The target was a bacterial GIY-YIG domain-containing protein.

Target sequence: MAYFVYILRTSSNTLYTGQTSNLGRRLKDHKEKSSRSAKYIRYFPSFELVYTETFPSRIGAMRRELQLKRWPKAKKEALISSDLKLLKEL

Starting nanobody, numbered sequentially along the chain: QVQLVESGGGLVQAGDSLRLACAASGITSSILEVGWFRQAPGKEREYIARIILITGSTYYADSVKGRYTISRDNAKNTAYLQMNSLKPEDTANYYCAAASNIRGGSFEGYYDYWGQGTQVTVSS

Modelled complex:
């Protein structure tokens, strides 16, 4: 079973980091603004999926999600663009 | 593993349309993104378009925006590139590429799998 860490960019150009075992269902929940969607995401009119990482275990995905949530926006932007040189500096 | 096979290339006249297909086989459920690139003789490979399979979001290079449309048929594991208003400068070998993860850019290094290409030649 695959686990995903993902980043959404909101319509206000802020970043949201999440983790899920079912990316399709989770994105549908966010798009439909269901009660299962994150409260933060429901605040914005729209969002865009800009980054994913795949893990073989939930624990690995959880650790990565927590790590990314601690990063400042600029560091996440470098990750999203795969700018490895800039990522190392930040 | 994933294999990609492009089809639909050929010789057309300026102003014509052409639809390319990128058929995927193997472990296709792991693919989240498909992109199209092209390479003219003596030039570097150029990004054209990409589609996020799970959301349907599409992105285009400025050189083809408004003329090309990328789409997908998930049931057939196939992505398409509709090319309209073709110009001689669109002559190139066209490649599809697929990725198991999403990155926010058009860099060819983000793609894990590549097809062998299909030639498109646009005569004046």
């Amino acid at each position: 079973m695959a686990y995903f860490v993902y980043i959404l960019r909101t319509s206000s150009n802020t970043l949201y980091t999440g983790q899920t075992s079912n990316l399709g269902r989770r994105l549908k929940d966010h798009k439909e603004k269901s009660s299962r969607s994150a409260k933060y995401i429901r605040y914005f009119p729209s969002f865009e999926l800009v980054y994913t990482e795949t893990f073989p275990s939930r624990i690995g995905a959880m650790r990565r999600e927590l790590q990314l949530k601690r990063w400042p926006k600029a560091k996440k932007e470098a990750l999203i663009s795969s700018d490895l040189k800039l990522l190392k500096e930040l | 593993q994933v294999q990609l096979v492009e089809s639909g290339g050929g010789l057309v006249q300026a102003g014509d349309s052409l639809r390319l297909a990128c058929a995927a086989s193997g472990i296709t459920s792991s693919i989240l993104e498909v992109g199209w690139f092209r390479q003219a003789p003596g030039k570097e490979r150029e990004y054209i378009a990409r589609i996020i399979l799970i959301t349907g979001s599409t992105y285009y290079a400025d050189s083809v925006k408004g003329r090309y449309t990328i789409s997908r048929d998930n049931a057939k594991n196939t992505a398409y590139l509709q090319m309209n208003s073709l110009k001689p400068e669109d002559t190139a070998n066209y490649y599809c590429a697929a990725a198991s993860n999403i990155r926010g850019g058009s860099f060819e290094g983000y793609y894990d799998y590549w097809g062998q290409g299909t030639q498109v030649t646009v005569s004046s």

All structures and binding outcomes here came from computation, and none from measurement.

## Step 1: Position 101

Swapping the binder's asparagine 101 to arginine sharply decreased predicted affinity. In CDR3, Asn101 had hydrogen-bonded to Thr52 and Thr54 on a target strand while resting against Thr52 and Glu53. With arginine, the nanobody could not be placed reliably. A long, charged side chain probably could not reproduce the close bonds of a compact amide, and the starting design remained the incumbent.

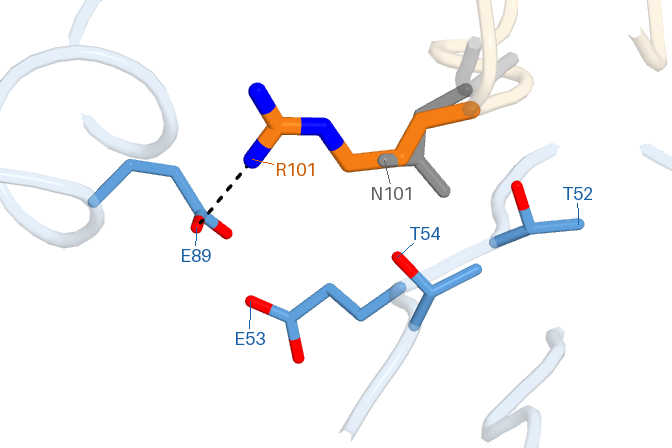
Asparagine 101 to arginine near target Thr52, Glu53 and Thr54, with the old side chain gray, the new one orange and target residues blue. These views use one predicted model apiece and draw its polar contacts as dashes; only those that persist from model to model count as bonds in the text.

## Step 2: Position 102

The binder ranked far worse with isoleucine 102 changed to leucine, and the swap was dropped. Ile102 had lain along the target strand from Leu49 to Thr52, its backbone hydrogen-bonded to that of Thr52. The variant had no dependable binding mode. Leucine is equally hydrophobic but branches farther from the backbone, so the site may have needed isoleucine's shape or its preference for an extended chain.

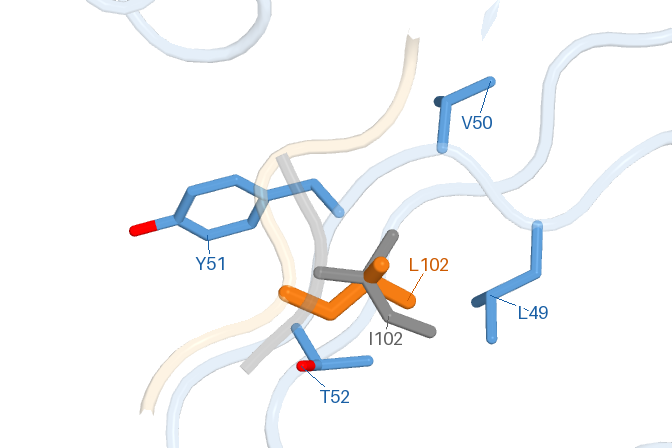
Isoleucine 102 to leucine beside target Leu49, Val50, Tyr51 and Thr52.

## Step 3: Position 110

Changing tyrosine 110 to asparagine in CDR3 was predicted to boost binding. The tyrosine had bonded to the backbone of target Ser81 and leaned on Ser82, where a helix gives way to a loop. Asparagine hydrogen-bonded to Ser82 instead. A small polar group may have suited these serines better than a ring, and this design became the incumbent.

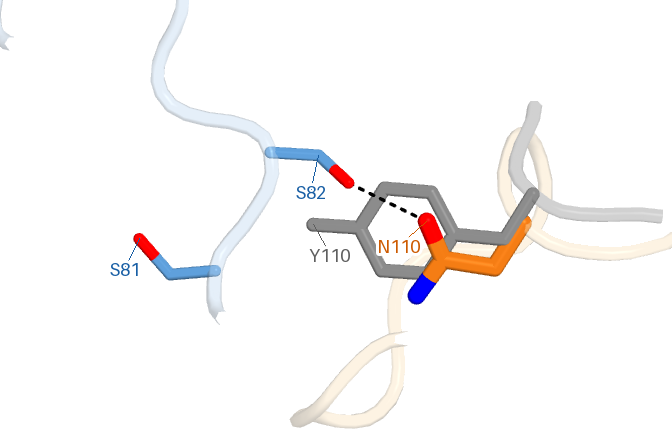
Tyrosine 110 to asparagine with target Ser81 and Ser82.

## Step 4: Positions 54 and 101

Isoleucine 54 to leucine, together with asparagine 101 to tryptophan, greatly reduced predicted binding. The binder's Ile54, in CDR2, had nestled against Leu23, Gly24 and Leu27 of a target helix, while Asn101 had bonded to the strand threonines. No trustworthy complex emerged, and neither swap was kept. Replacing the amide with a bulky ring could explain the loss, but the leucine's share was unknown.

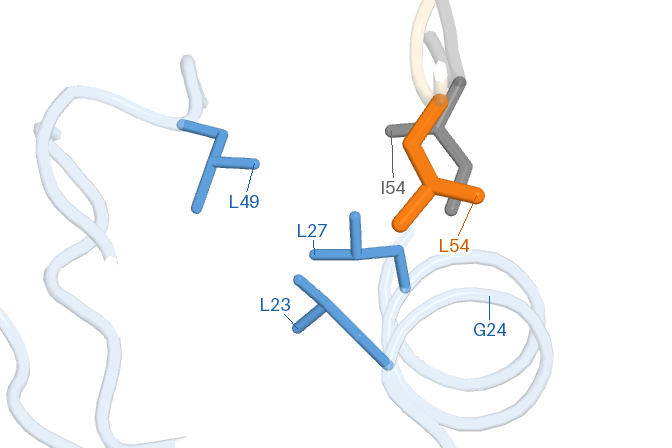
Isoleucine 54 to leucine near target Leu23, Gly24, Leu27 and Leu49.

## Step 5: Positions 59 and 103

A binder carrying tyrosine 59 to phenylalanine and arginine 103 to leucine badly underperformed in silico. Tyr59 had touched and hydrogen-bonded to target Glu48, and Arg103 had lain against target Tyr51 while bonding to the backbone of Thr52. Both replacements removed side-chain hydrogen-bond donors, so either might have caused the variant's uncertain placement. The incumbent stayed.

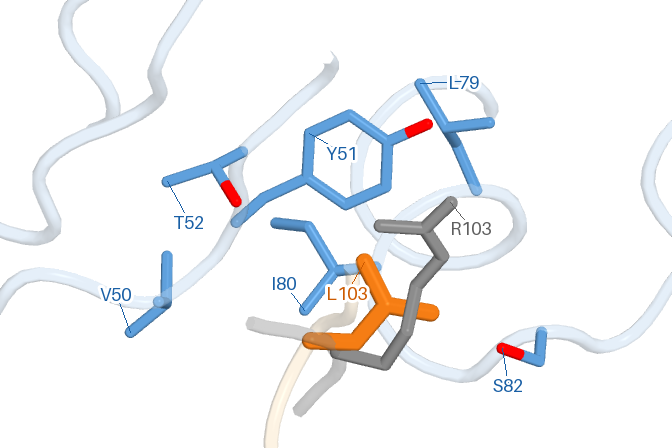
Arginine 103 to leucine, overlaid on the earlier design's pose, near target Tyr51, Thr52 and Ile80.

## Step 6: Position 101

Asparagine 101 to valine was predicted to diminish binding severely and was discarded. Valine is close to asparagine in size, but its side chain cannot hydrogen-bond to target Thr52 or Thr54, and the binder lost its well-defined position. This suggested that the site required polar chemistry, and that excess bulk was not the only way to disrupt it.

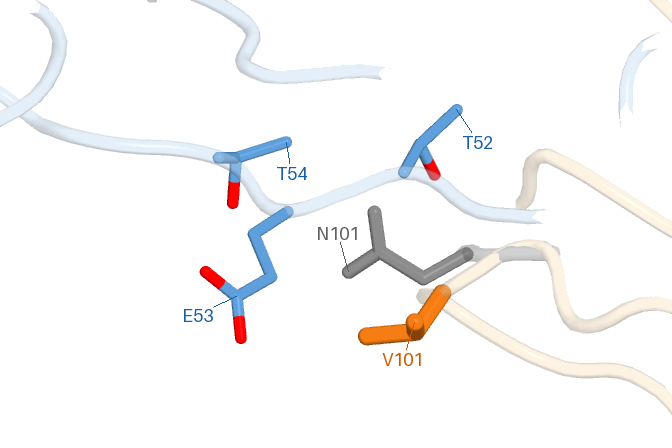
Asparagine 101 to valine beside target Thr52, Glu53 and Thr54.

## Step 7: Positions 52 and 103

Predicted affinity decreased steeply when the binder took isoleucine 52 to histidine and arginine 103 to lysine. Its Ile52 had only grazed target Leu49, whereas Arg103 had engaged target Tyr51 and Thr52. The new complex was too uncertain to interpret, and both swaps were dropped. Lysine kept the charge but lacked arginine's flat guanidinium group, which may have mattered, although histidine could also have disturbed CDR2.

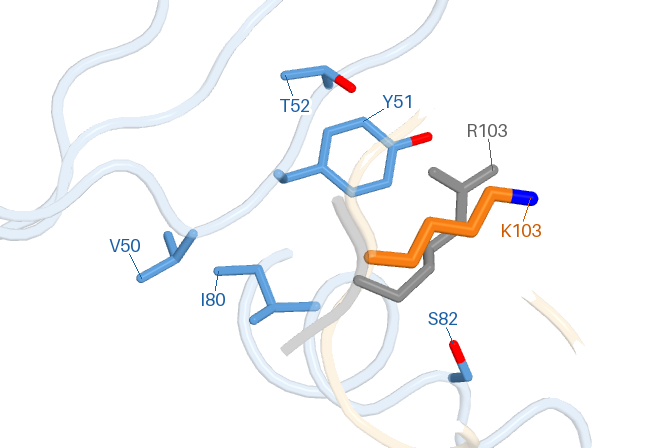
Arginine 103 to lysine among target Val50, Tyr51, Thr52, Ile80 and Ser82.

## Step 8: Position 55

Threonine 55 to alanine in CDR2 ranked worse than the incumbent and was not kept. Thr55 had made only glancing contact with target Leu27 and Leu49, yet the alanine variant could not be positioned with confidence. Such light contacts did not readily explain the loss; threonine may have helped shape the loop.

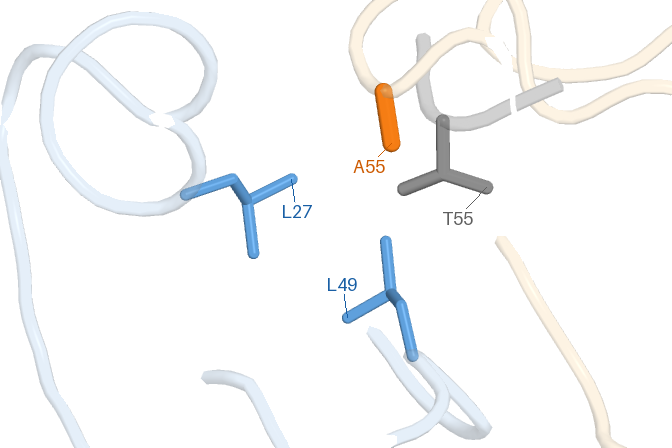
Threonine 55 to alanine near target Leu27 and Leu49.

## Step 9: Position 107

Predicted binding improved with phenylalanine 107 to lysine in CDR3. The phenylalanine had found no consistent partner on the target, while lysine hydrogen-bonded to the backbone of target Ser81. Its flexible, positively charged side chain plausibly suited an exposed carbonyl at the helix end. The binder's Asn110 lost its bond to target Ser82, but the swap was carried forward.

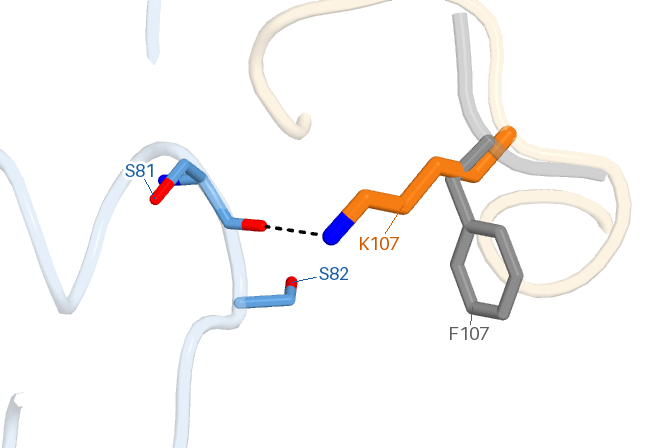
Phenylalanine 107 to lysine with target Ser81 and Ser82.

## Step 10: Positions 57 and 105

Serine 57 to arginine and glycine 105 to valine together outperformed the incumbent in silico, and both were kept. Neither original binder residue had steadily engaged the target. Arg57 now formed a salt bridge with target Glu48, Val105 settled against target Ser81, and Asn110 regained its bond to target Ser82. Either the charge pairing or the added packing, or both, could have supplied the gain.

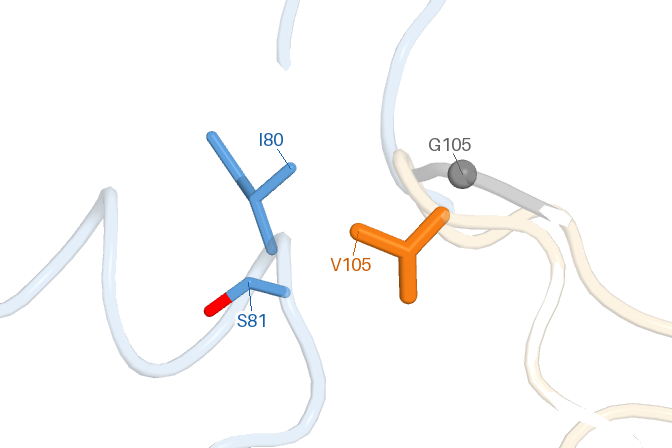
Glycine 105 to valine beside target Ile80 and Ser81.

## Step 11: Positions 59 and 101

Combining tyrosine 59 to aspartate with asparagine 101 to lysine ranked far worse, leaving the incumbent in place. No reliable arrangement of the two proteins was found. Aspartate put a negative charge where the binder's tyrosine had bonded to target Glu48, probably inviting repulsion. Lysine removed the amide that had bonded to target Thr52 and Thr54, which alone might have been enough.

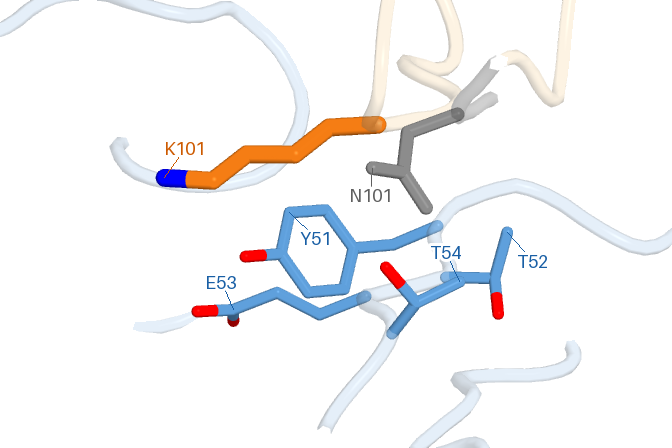
Asparagine 101 to lysine along target Tyr51 through Thr54.

## Step 12: Position 107

Swapping lysine 107 to tyrosine decreased predicted affinity, so lysine stayed. In the incumbent, Lys107 had bonded to the backbones of target Ser81 and Ser82 and rested against the latter. Tyrosine made no lasting contact, much like the original phenylalanine. Aromatic rings seemed less able than a flexible amine to reach this stretch of backbone.

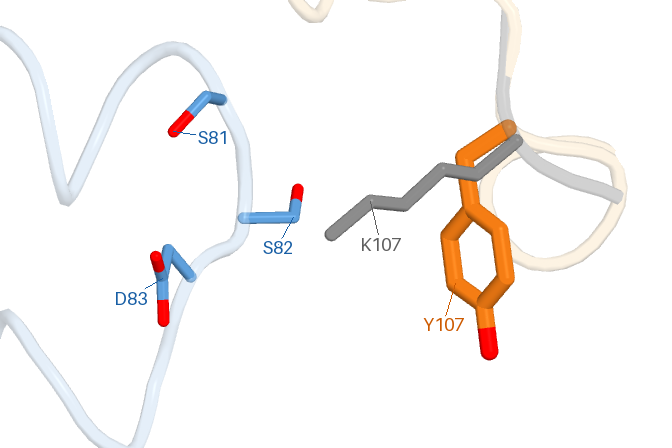
Lysine 107 to tyrosine near target Ser81, Ser82 and Asp83.

## Step 13: Positions 32 and 103

Leucine 32 to phenylalanine, paired with arginine 103 to histidine, was predicted to diminish binding greatly. In CDR1, Leu32 had touched target Thr52, but Phe32 met target Phe4 instead. His103 stayed against target Tyr51 without arginine's bond to the Thr52 backbone, and the binder's Asn101 also lost its bond to Thr52. The reduced contact around that threonine was a likely cause, though neither swap was isolated. Both were discarded.

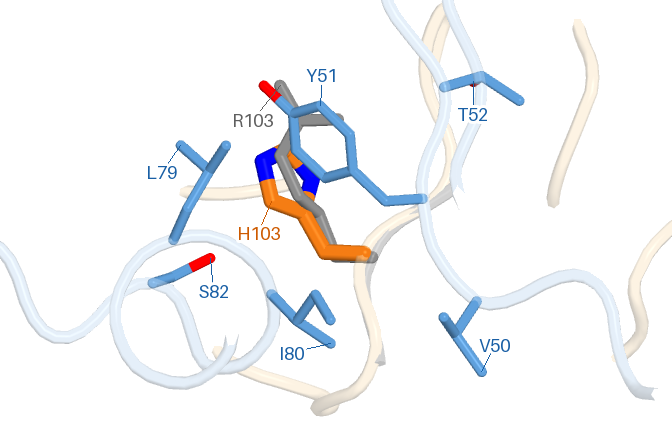
Arginine 103 to histidine near target Tyr51, Thr52, Leu79 and Ile80.

## Step 14: Position 32

With leucine 32 changed to methionine, predicted binding was essentially unchanged. Methionine preserved the binder's contact with target Thr52 and also reached target Phe4 and Leu23. The wider reach brought no advantage, perhaps because ordering a flexible side chain offset the extra packing. The incumbent kept Leu32.

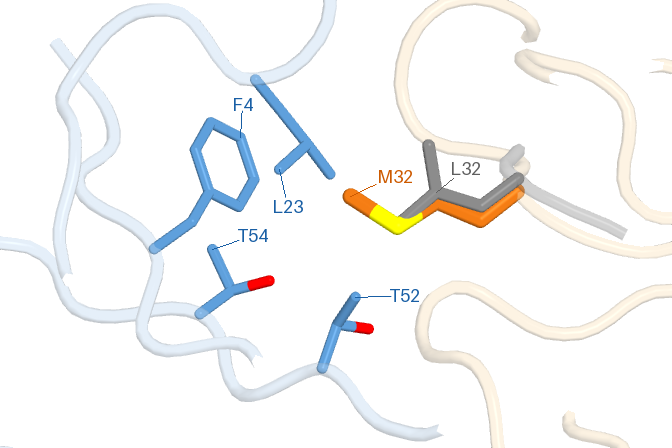
Leucine 32 to methionine among target Phe4, Leu23, Thr52 and Thr54.

## Step 15: Positions 100 and 102

The binder ranked better with serine 100 to isoleucine and isoleucine 102 to valine, and became the incumbent. Position 100 still only brushed target Thr52 and Thr54. Val102 retained the packing and backbone bonds along the target strand, while Tyr59 stopped resting against target Glu48. These contacts did not explain the gain. Unlike leucine, however, both new residues branch at the beta carbon, which may have favored an extended CDR3.

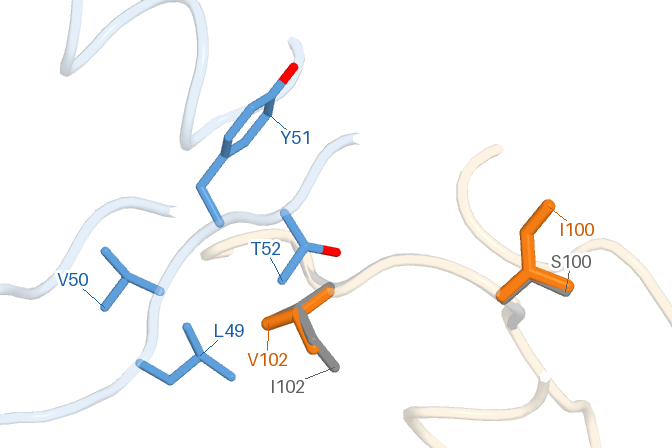
Isoleucine 102 to valine and serine 100 to isoleucine, with target Leu49 through Thr52.

## Step 16: Positions 33 and 106

Predicted affinity increased with glutamate 33 to aspartate in CDR1 and serine 106 to glycine in CDR3, and both were carried forward. Neither position held a consistent target contact before or after, though the binder's Tyr59 again lay against target Glu48. The benefit was presumably indirect, perhaps through loop shape, and could not be assigned to either swap.

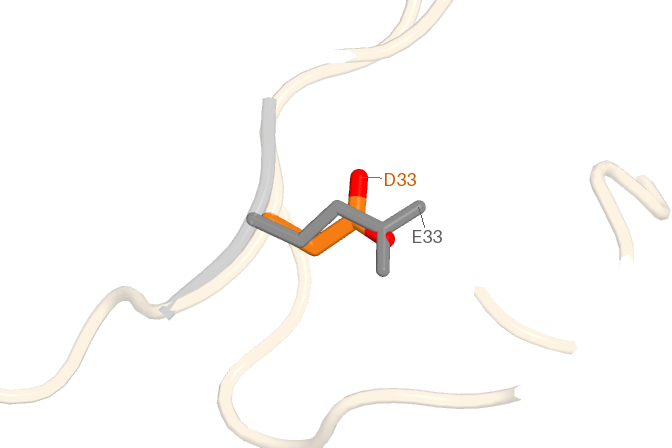
Glutamate 33 to aspartate, with no target residue near enough to be drawn.

## Step 17: Position 59

On its own, tyrosine 59 to phenylalanine ranked about level with the incumbent and was not adopted. Removing the hydroxyl cost the binder both a hydrogen bond and packing with target Glu48, so these appeared dispensable here. That pointed toward the Arg103 swap as the problem in step 5, although that earlier design lacked Arg57, which may now have compensated at Glu48.

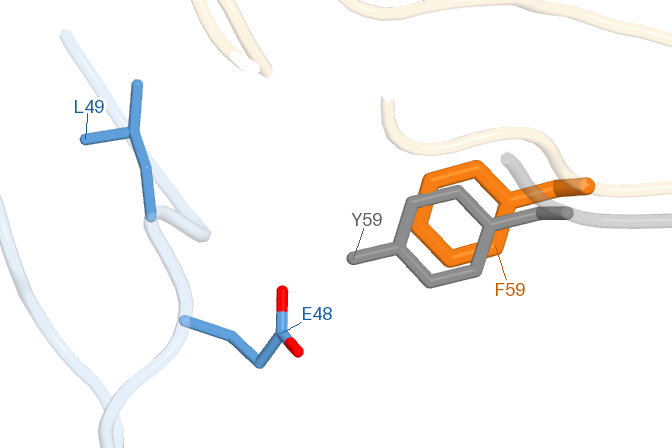
Tyrosine 59 to phenylalanine beside target Glu48 and Leu49.

## Step 18: Positions 31 and 100

Isoleucine 31 to leucine and isoleucine 100 to arginine left predicted binding about the same, and the incumbent stood. The binder's position 31 had no steady partner in either form. Ile100 had skimmed target Thr52 and Thr54, and arginine skimmed only Thr54. Both sites seemed peripheral enough to tolerate these changes.

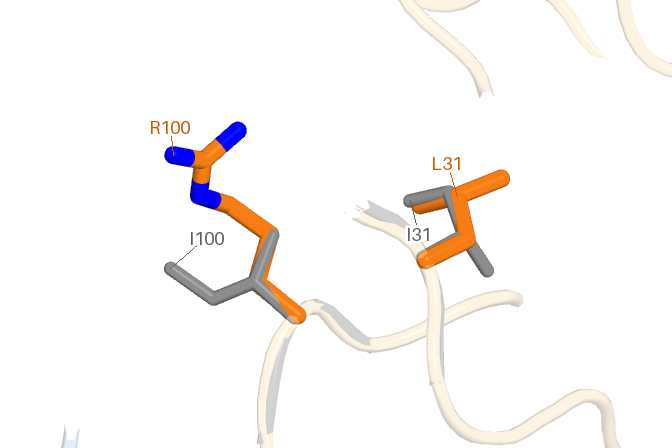
Isoleucine 100 to arginine and isoleucine 31 to leucine, with no target residue close enough to appear.

## Step 19: Positions 32 and 55

Predicted binding was heavily reduced by leucine 32 to aspartate with threonine 55 to asparagine, and neither was kept. In the incumbent, Leu32 had sat against target Thr52, and Thr55 against target Leu49. The variant's placement was unreliable. Burying a charge or a more polar side chain at these packing sites was probably costly, but the two effects could not be separated.

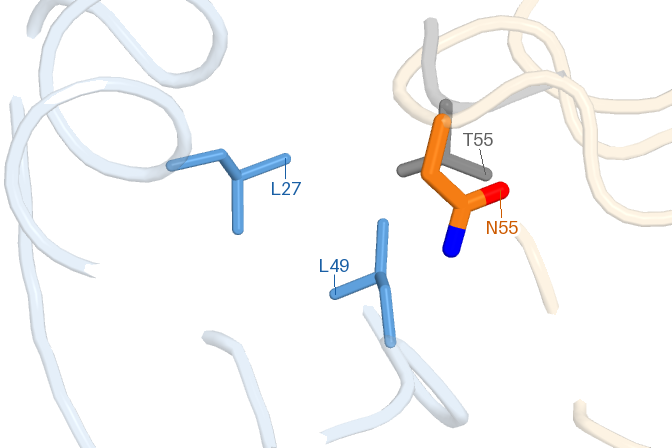
Threonine 55 to asparagine, superimposed on the earlier design's pose, near target Leu27 and Leu49.

## The resulting design

The best design was the incumbent from step 16, which ranked far better than the start and had a confidently predicted interface. It carried glutamate 33 to aspartate, serine 57 to arginine, serine 100 to isoleucine, isoleucine 102 to valine, glycine 105 to valine, serine 106 to glycine, phenylalanine 107 to lysine and tyrosine 110 to asparagine.

Final sequence: QVQLVESGGGLVQAGDSLRLACAASGITSSILDVGWFRQAPGKEREYIARIILITGRTYYADSVKGRYTISRDNAKNTAYLQMNSLKPEDTANYYCAAAINVRGVGKEGNYDYWGQGTQVTVSS

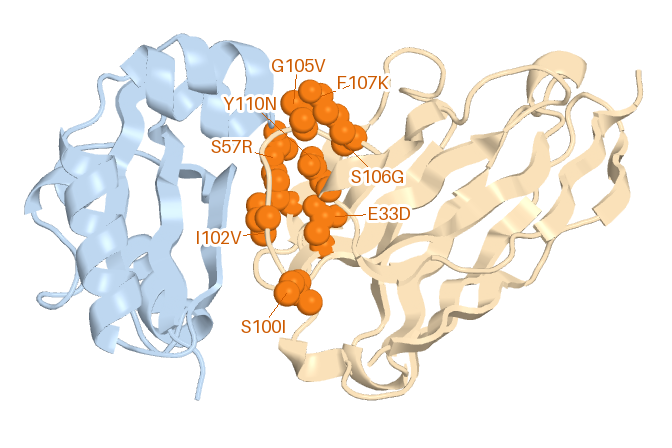
The whole final complex, with the target pale blue, the binder pale orange and side chains that differ from the start as orange spheres.

## What the target favored

The predictions favored a CDR3 laid along the target strand from Leu49 to Thr54. Its core was the binder's Asn101 bonding to the threonines, a beta-branched valine or isoleucine at 102, and Arg103 against target Tyr51 and the Thr52 backbone. The binder's Gly104, never varied, made backbone bonds to target Val50 and Ile80.

Around that core, the better-ranked binders met target Ser81 and Ser82 with Val105, Lys107 and Asn110, and offered Arg57 to target Glu48, though Val105 and Arg57 were only tested together. They kept Leu32, Ile54 and Thr55 for packing against the target's strand and neighboring helix. Methionine at 32, phenylalanine at 59 and the paired changes at 31 and 100 were tolerated.

The predictions disfavored every replacement tried for the binder's Asn101, as well as leucine at 102, alanine at 55 and aromatic rings at 107. Replacing Arg103 or placing aspartate at 32 or 59 also looked best avoided, although that evidence came only from paired swaps.